# Antibody Fv variants against a putative Se/S carrier protein-like domain-containing protein

The target is a putative Se/S carrier protein-like domain-containing protein from Bacillota: MRAKRPYIVLSFRTTVEAMAWEKHCEAERIPGRLIPLPRELSAGCGLAWRMPPEDWQLWQSRIDPAAYDAAAVVEQ

The starting Fv, with heavy (HC) and light (LC) chains each numbered sequentially: VH: QVQLVQSGAEVKKPGSSVKVSCKASGGTFTNYYISWVRQAPGQGLEYLGWINPKKDRTKYNEKFKGRVTITADKSTSTAYMELSSLRSEDTAVYYCARKDWDPYDDDDPPEYWGQGTMVTVSS VL: DVVMTQSPLSLPVTLGQPASISCRSSQSLLPEYIFAYLYWFQQRPGQSPRRLIYKGSNRDSGVPDRFSGSGSGTDFTLKISRVEAEDVGVYYCMQNLLNLRTFGQGTKLEIK

Here is the predicted structure of the unmutated complex.
């Protein structure tokens, strides 16, 4: 059984924003993937972007905070 | 070189509102953030929130629970912070700070600060 | 919220001697990553804050090389190798992990 670890999870105001974010990440090769919004979080849409913390460390300065709603640490 | 000039000092009564302005000059880059930070007399720095005028997006410190409103007017290069339902503990110097956002800059872009605006809340 | 705790809160230093300011974070889930988004600010008397160190150890333009930042786990340090008269002021650490800024309470540096 795989031990849970912390992830950085970005939430969005709308599904359109979440989909646009995924498309942007694919184009820019920003690591991560869309997941269902974790039950610990509350947001305007049911999709979220998940990244390992080591990737967040390397990429956060290239991630525009205005492109997402909030960032949180979630165990998964 | 960006310069931020804030509006003058204000004296307000409890229960009223204050709106502080922050006018930028010298910069032309359109993807930037204006943050607001306050400092009560003899105290440390406390973050209020930010606005990105290009994307018309804001984020607030939850401590202020709807009392703070941050806006911007791109045509005048001016950001505003409005704090409502003022209390004596809101007496502070209010600063704006600007940081450009550039994903291709190897260094973190410089941060520019306004001169501060003293807001005094007293009966 | 990530609480940043500074020590000492008051730091009298002899001119020309080293100074060291500690900053500790309350966030335990991602302690190694907080350093990457740790910042140091200087506020001289009567002036606006000025960023000295960004992303843990990087000096801003125009900041003398006598200033250095370091960190491990939840513990971070700003060092001044030889204090000069112009260094008088209050120093703040700040974290910006998850784009939620929080400041330490400040350390007042004085020449004794």
């Amino acid at each position: 059984m795989r031990a849970k670890r912390p992830y950085i999870v970005l939430s969005f105001r709308t599904t359109v924003e979440a989909m646009a974010w995924e498309k942007h990440c694919e184009a820019e090769r920003i690591p991560g993937r869309l997941i269902p919004l974790p039950r610990e979080l509350s947001a305007g849409c049911g999709l979220a972007w998940r990244m390992p913390p080591e990737d967040w460390q390397l990429w956060q300065s290239r991630i525009d905070p205005a492109a997402y709603d909030a960032a949180a640490v979630v165990e998964q | 070189q960006v310069q931020l000039v804030q509006s003058g000092a204000e004296v307000k009564k409890p229960g009223s509102s204050v709106k502080v302005s922050c006018k930028a000059s010298g910069g032309t880059f359109t993807n930037y953030y204006i943050s607001w930070v306050r400092q009560a007399p003899g105290q440390g720095l406390e973050y209020l929130g930010w606005i990105n005028p290009k994307k018309d997006r804001t984020k607030y410190n939850e401590k202020f629970k709807g009392r703070v409103t941050i806006t911007a007017d791109k045509s005048t290069s001016t950001a505003y912070m409005e704090l409502s339902s003022l209390r004596s503990e809101d007496t502070a110097v209010y600063y704006c700070a600007r940081k450009d956002w550039d994903p291709y800059d190897d260094d973190d872009p410089p941060e520019y600060w306004g001169q501060g605006t003293m807001v005094t809340v007293s009966s | 919220d990530v609480v940043m705790t500074q020590s000492p809160l008051s730091l009298p230093v002899t001119l020309g001697q080293p100074a060291s300011i500690s900053c500790r974070s309350s966030q335990s889930l991602l302690p190694e990553y907080i350093f990457a988004y740790l910042y140091w600010f200087q506020q001289r008397p009567g002036q606006s804050p000025r960023r000295l160190i960004y992303k843990g150890s990087n000096r801003d333009s125009g900041v003398p090389d006598r200033f250095s930042g370091s960190g491990s786990g939840t513990d971070f340090t700003l060092k001044i190798s030889r204090v000069e008269a112009e260094d008088v002021g209050v120093y703040y650490c700040m974290q910006n992990l998850l784009n939620l800024r929080t400041f330490g309470q400040g350390t007042k540096l004085e020449i004794k």

All structures and effects on binding described here are computed, not measured.

## Design 1: LC Asn99Gln

LC Asn99, in CDR-L3, rests against target Pro65 and hydrogen-bonds to target Tyr68. The glutamine variant is predicted to bind worse than the starting Fv, our initial reference. No reliable pose emerges, so a poor fit for the longer amide in this setting is only a guess.

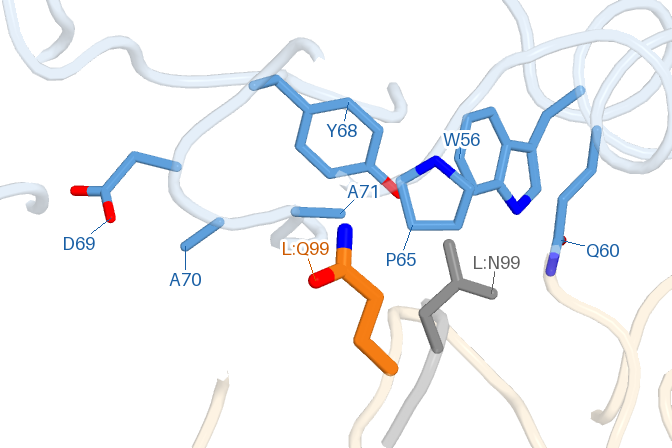
LC Asn99Gln overlaid on the reference pose, with the old side chain gray, the new one orange, and target residues, including Pro65 and Tyr68, blue. Dashes in these pictures mark polar contacts in a single prediction; only those that persist from model to model count as bonds in the text.

## Design 2: HC Lys55Asn/LC Leu98Val

HC Lys55, in CDR-H2, forms a salt bridge with target Asp64 and touches Ala66, while LC Leu98 sits against target Ile8, Trp56, Ala71 and Ala72. The pair of mutations is predicted to be strongly deleterious. The Fv cannot be placed with confidence, and either the lost charge or reduced nonpolar contact could be responsible.

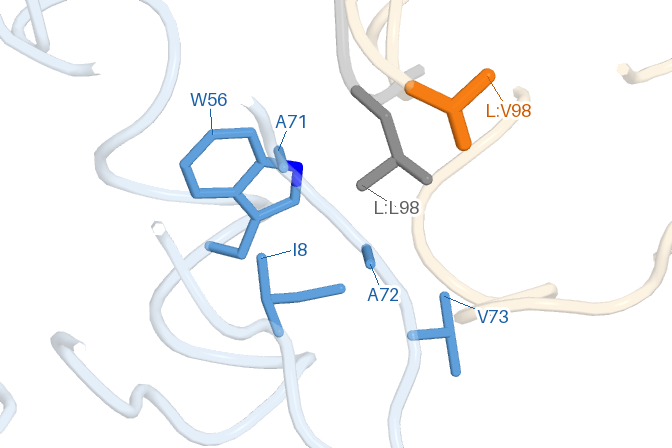
LC Leu98Val overlaid on the reference pose near target Ile8, Trp56 and Ala71.

## Design 3: LC Ala36Asp

LC Ala36, in CDR-L1, lies against target Gln57. Aspartate is expected to reduce affinity sharply. The pose is uncertain, but a site suited to a methyl group may have little room or water for a carboxylate.

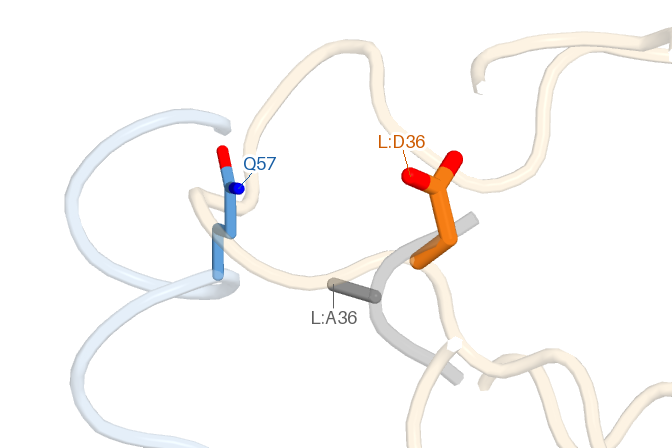
LC Ala36Asp overlaid on the reference pose beside target Gln57.

## Design 4: LC Leu98Val

Here only LC Leu98 changes, at its contact with target Ile8, Trp56, Ala71 and Ala72. The result is a much poorer predicted binder, so this mutation could suffice to explain design 2. There is no dependable pose, but valine may be too short to reach this hydrophobic patch.

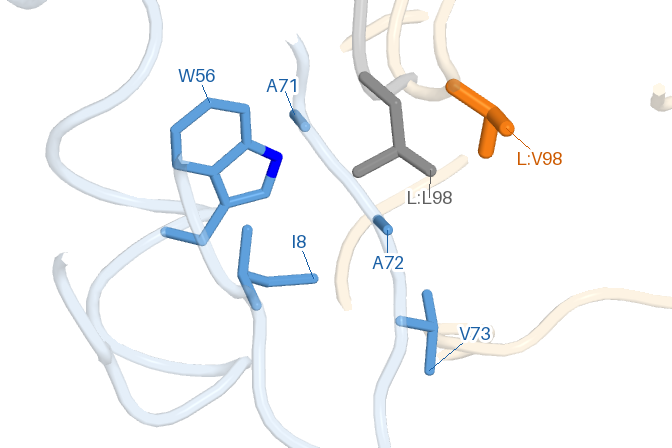
LC Leu98Val superimposed on the reference pose by target Ile8, Trp56 and Ala71 to Val73.

## Design 5: HC Asn31Thr

HC Asn31, in CDR-H1, hydrogen-bonds to target Asp64. With threonine, the Fv is predicted to bind worse. Its placement is unresolved, though the hydroxyl may fail to reproduce the amide's bond.

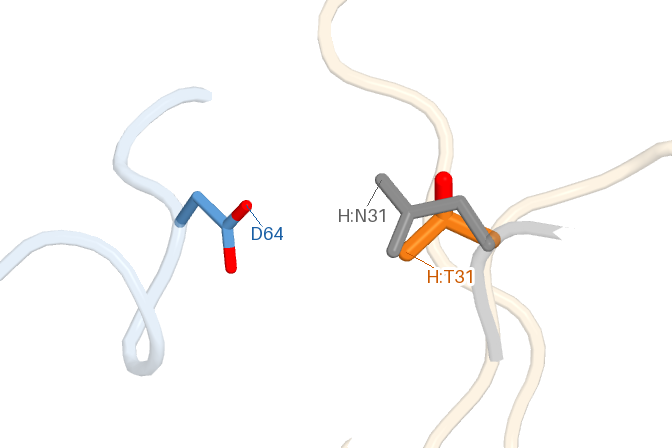
HC Asn31Thr with target Asp64.

## Design 6: HC Trp101Phe

HC Trp101, in CDR-H3, lies along target Arg62, Ile63 and Asp64. With phenylalanine the modelled interface improves, and this design becomes the reference. The ring keeps the same partners, while HC Asp106 gains a salt bridge to target Arg62 and HC Tyr33 stops packing against target Ala66. A smaller aromatic group may let the loop settle more comfortably.

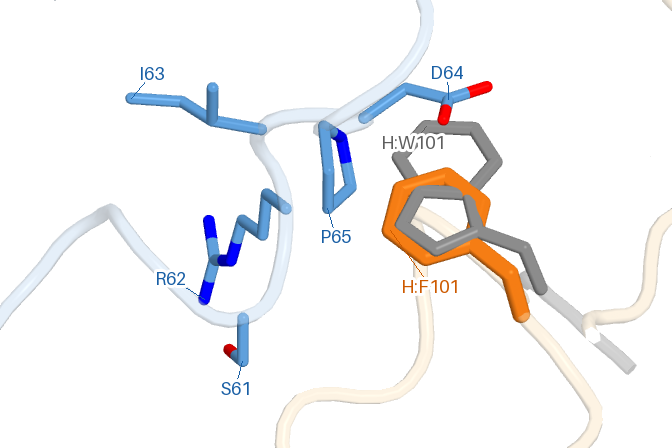
HC Trp101Phe with target Ser61 to Pro65.

## Design 7: LC Phe35Asp

LC Phe35, in CDR-L1, contacts target Gln57. The mutation is predicted to be deleterious. Aspartate finds no lasting partner, the HC Asp106 salt bridge disappears, and LC Tyr33 loses target Glu54. The ring may both supply contact and support its loop.

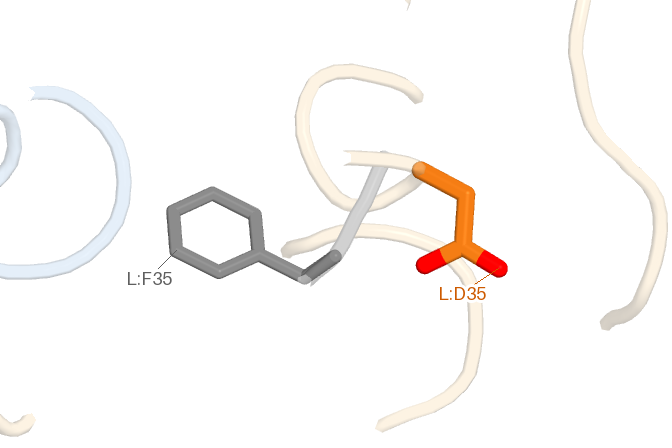
LC Phe35Asp, with the reference overlaid on the new pose and no target residue close enough to draw.

## Design 8: HC Asn31Ile

In the current reference, HC Asn31 only grazes target Asp64. Isoleucine gives a far poorer predicted binder, with no trustworthy pose. So faint a contact does not explain the loss. Threonine and isoleucine both branch at the beta carbon, which this loop may tolerate badly.

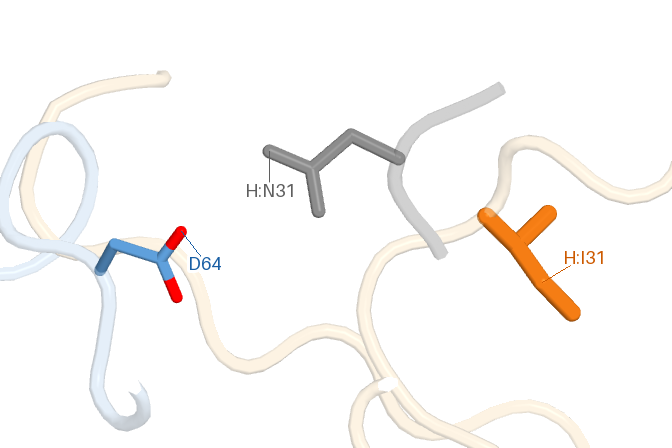
HC Asn31Ile overlaid on the reference pose near target Asp64.

## Design 9: LC Leu98Arg

LC Leu98 now lies on the target strand at Ala71, Ala72 and Val73. Arginine is expected to reduce affinity greatly. No convincing pose is found, but burying a charge on this nonpolar surface is probably costly. Taken with valine, this suggests that both reach and hydrophobicity matter.

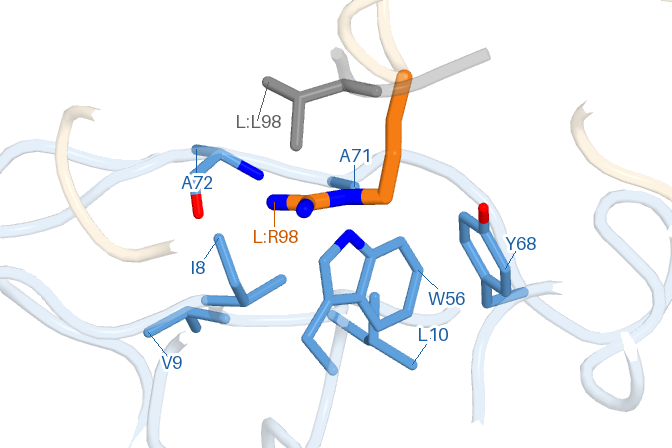
LC Leu98Arg overlaid on the reference pose near target Ile8, Trp56, Tyr68 and Ala71.

## Design 10: LC Ile34Ala/Phe35Trp

LC Ile34 brushes target Gln57, and LC Phe35 presses against it. The double mutant is predicted to bind much worse. Its pose is undefined, and the effect of trimming one side chain cannot be separated from that of enlarging its neighbor.

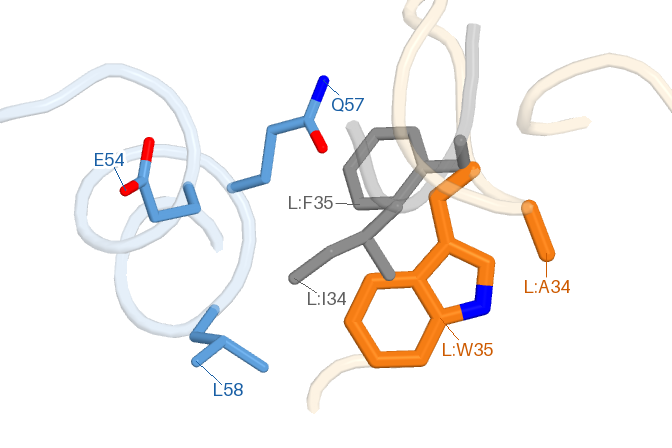
LC Ile34Ala/Phe35Trp overlaid on the reference pose with target Glu54, Gln57 and Leu58.

## Design 11: LC Tyr37Phe

LC Tyr37, in CDR-L1, contacts target Gln57 and Gln60. Removing its hydroxyl is predicted to be beneficial, and the mutation joins the reference. Phenylalanine keeps those contacts and adds target Trp56, although HC Asp106 loses its salt bridge to target Arg62. The less polar ring probably nestles more easily against the helix.

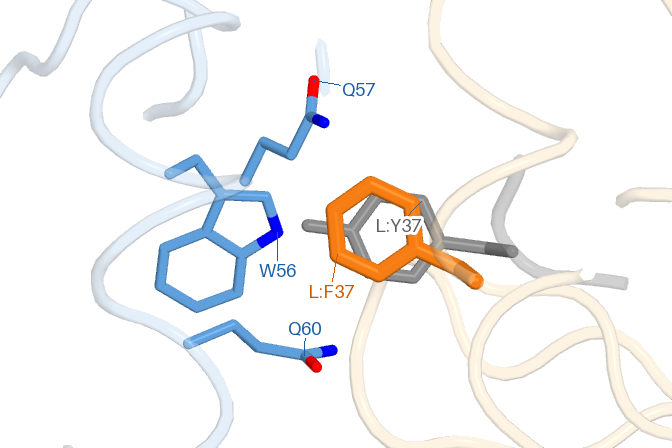
LC Tyr37Phe with target Trp56, Gln57 and Gln60.

## Design 12: LC Leu97Pro

The backbone of LC Leu97, in CDR-L3, hydrogen-bonds to target Trp56 and Gln60. With proline, the modelled interface deteriorates severely. The pose shifts, proline holds no stable contact, and LC Asn99 loses its bond to target Gln60. Proline lacks an amide hydrogen and restricts backbone angles, so it likely disrupts the geometry these bonds need.

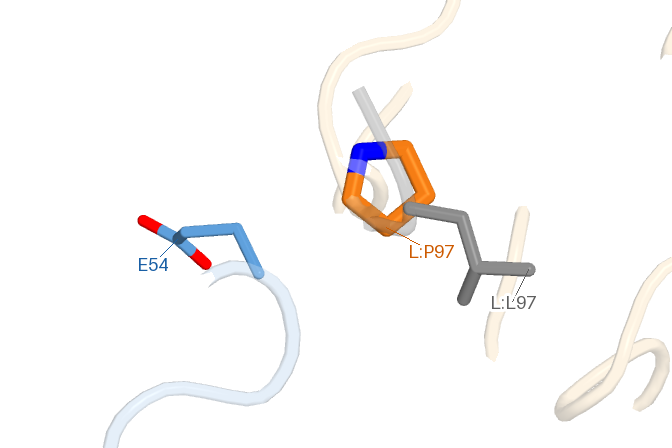
LC Leu97Pro near target Glu54, with the reference overlaid on the new pose.

## Design 13: HC Asp102Ser

HC Asp102, in CDR-H3, makes marginal contact with target Arg62. Serine is expected to enhance affinity and is carried forward. Its contact is just as marginal, so the contacts offer no explanation. A small neutral residue may simply cost less to shield from water.

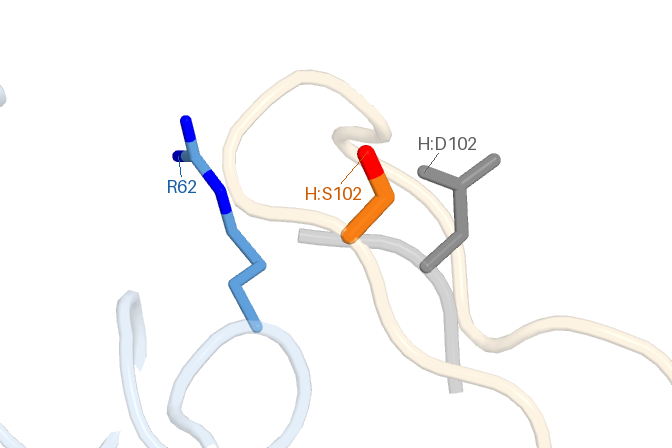
HC Asp102Ser with target Arg62.

## Design 14: HC Pro109Leu

HC Pro109, in CDR-H3, has no persistent contact with the target. Leucine is predicted to be neutral, and the reference keeps proline. Leucine also lacks a steady partner. Contacts gained elsewhere, including a hydrogen bond from HC Tyr104 to target Glu28, bring no evident advantage.

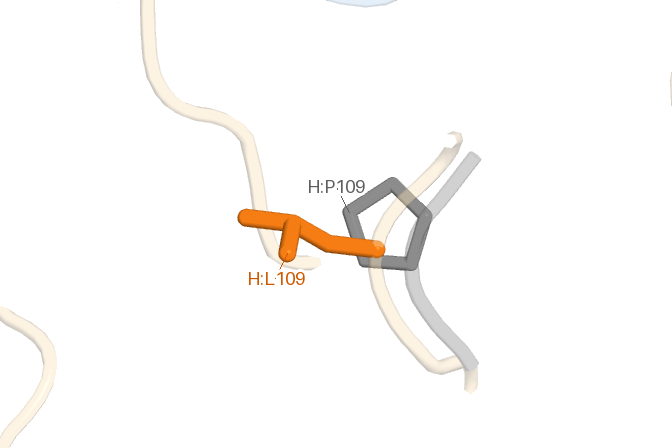
HC Pro109Leu, with no target residue near enough to show.

## Design 15: HC Pro103Ala/LC Asn99Gln

The backbone of HC Pro103 hydrogen-bonds to target Arg62, while LC Asn99 bonds to target Gln60 and Tyr68. The combination is a better predicted binder and becomes the reference.

HC Ala103 only skims target Arg62. LC Gln99 keeps the bond to target Tyr68, reaches the target backbone at Gln60 and Ile63, and fits against target Trp56, Gln60 and Pro65. CDR-H2 also trades contacts, with HC Arg57 gaining a salt bridge to target Asp64. Glutamine alone is predicted to be deleterious in design 1, so its fit may depend on the surrounding mutations, and neither change here can take sole credit.

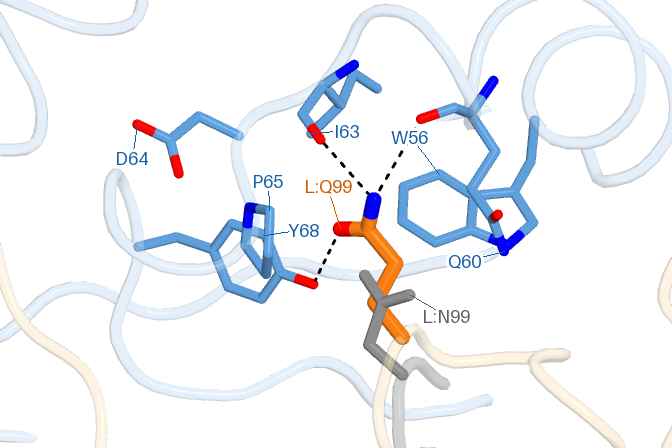
LC Asn99Gln with target Trp56, Gln60, Ile63, Pro65 and Tyr68.

## Design 16: HC Asn52Glu

HC Asn52, in CDR-H2, touches and hydrogen-bonds to target Asp64. Glutamate is predicted to be highly deleterious. It contacts target Ala66 and puts a negative charge beside Asp64, whose salt bridge passes from HC Arg57 to HC Lys55. HC Arg57 ends up next to target Arg13. Repulsion between like charges is the likely cause.

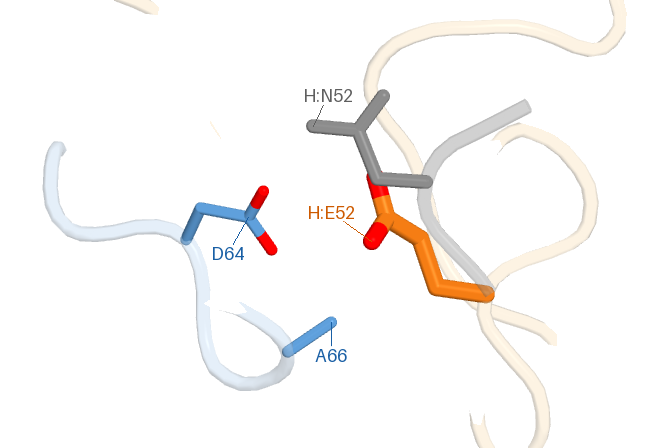
HC Asn52Glu with target Asp64 and Ala66.

## Design 17: HC Ser102Trp

HC Ser102 now sits against target Ser61, their backbones joined by a hydrogen bond. With tryptophan, the modelled interface deteriorates. The new residue contacts target Glu28 and Arg62 instead, and HC Arg57 loses its salt bridge to target Asp64. Its bulk probably prevents the close backbone approach.

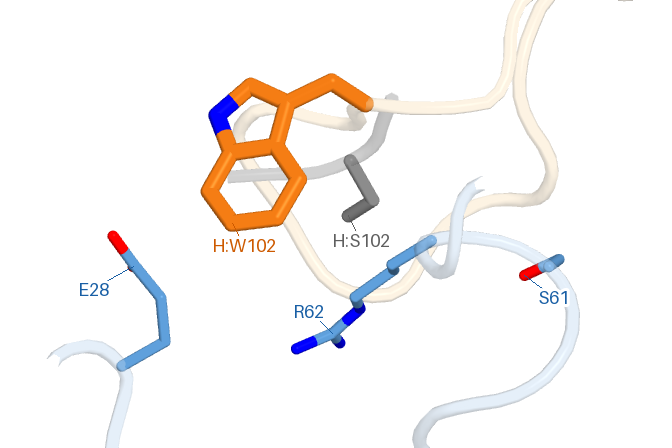
HC Ser102Trp with target Glu28, Ser61 and Arg62.

## HC Trp101Phe/Asp102Ser/Pro103Ala with LC Tyr37Phe/Asn99Gln

Design 15 is the best of the series. It is predicted to bind far better than the starting Fv, and its interface is modelled with confidence.

Its sequence: VH: QVQLVQSGAEVKKPGSSVKVSCKASGGTFTNYYISWVRQAPGQGLEYLGWINPKKDRTKYNEKFKGRVTITADKSTSTAYMELSSLRSEDTAVYYCARKDFSAYDDDDPPEYWGQGTMVTVSS VL: DVVMTQSPLSLPVTLGQPASISCRSSQSLLPEYIFAFLYWFQQRPGQSPRRLIYKGSNRDSGVPDRFSGSGSGTDFTLKISRVEAEDVGVYYCMQNLLQLRTFGQGTKLEIK

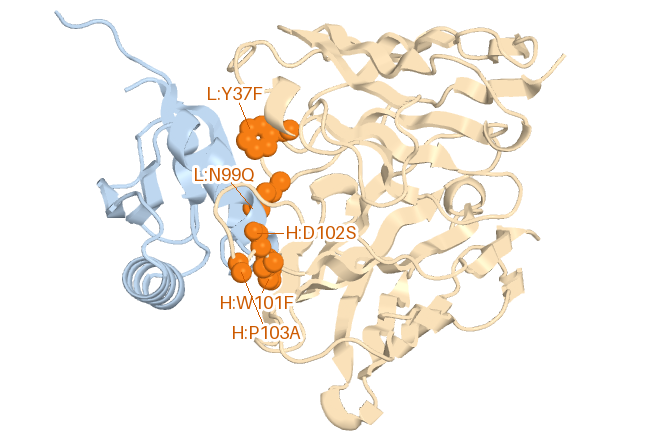
The final complex, with the target pale blue, the binder pale orange, and side chains that differ from the start as orange spheres.

## What this target wants from a binder

In the light chain, the predictions favor nonpolar side chains at LC Leu29, Leu30 and Leu98, which cover the surface around target Val73. Along the target helix bearing Trp56, Gln57 and Gln60, they favor a small LC Ala36 and phenylalanine at LC 37, with LC Phe35 retained nearby. Hydrogen bonds come from LC Asn96, the LC Leu97 backbone and an amide at LC 99, whose preferred length seems to depend on context.

In the heavy chain, they favor phenylalanine over tryptophan at HC 101, followed by a small, neutral HC Ser102. Target Asp64 is met by a hydrogen-bond donor, HC Asn52, and a positive charge, HC Arg57.

The predictions argue against acidic residues at HC 52, LC 35 and LC 36, beta-branched residues at HC 31, bulk at HC 102, proline at LC 97, and a shorter or charged side chain at LC 98.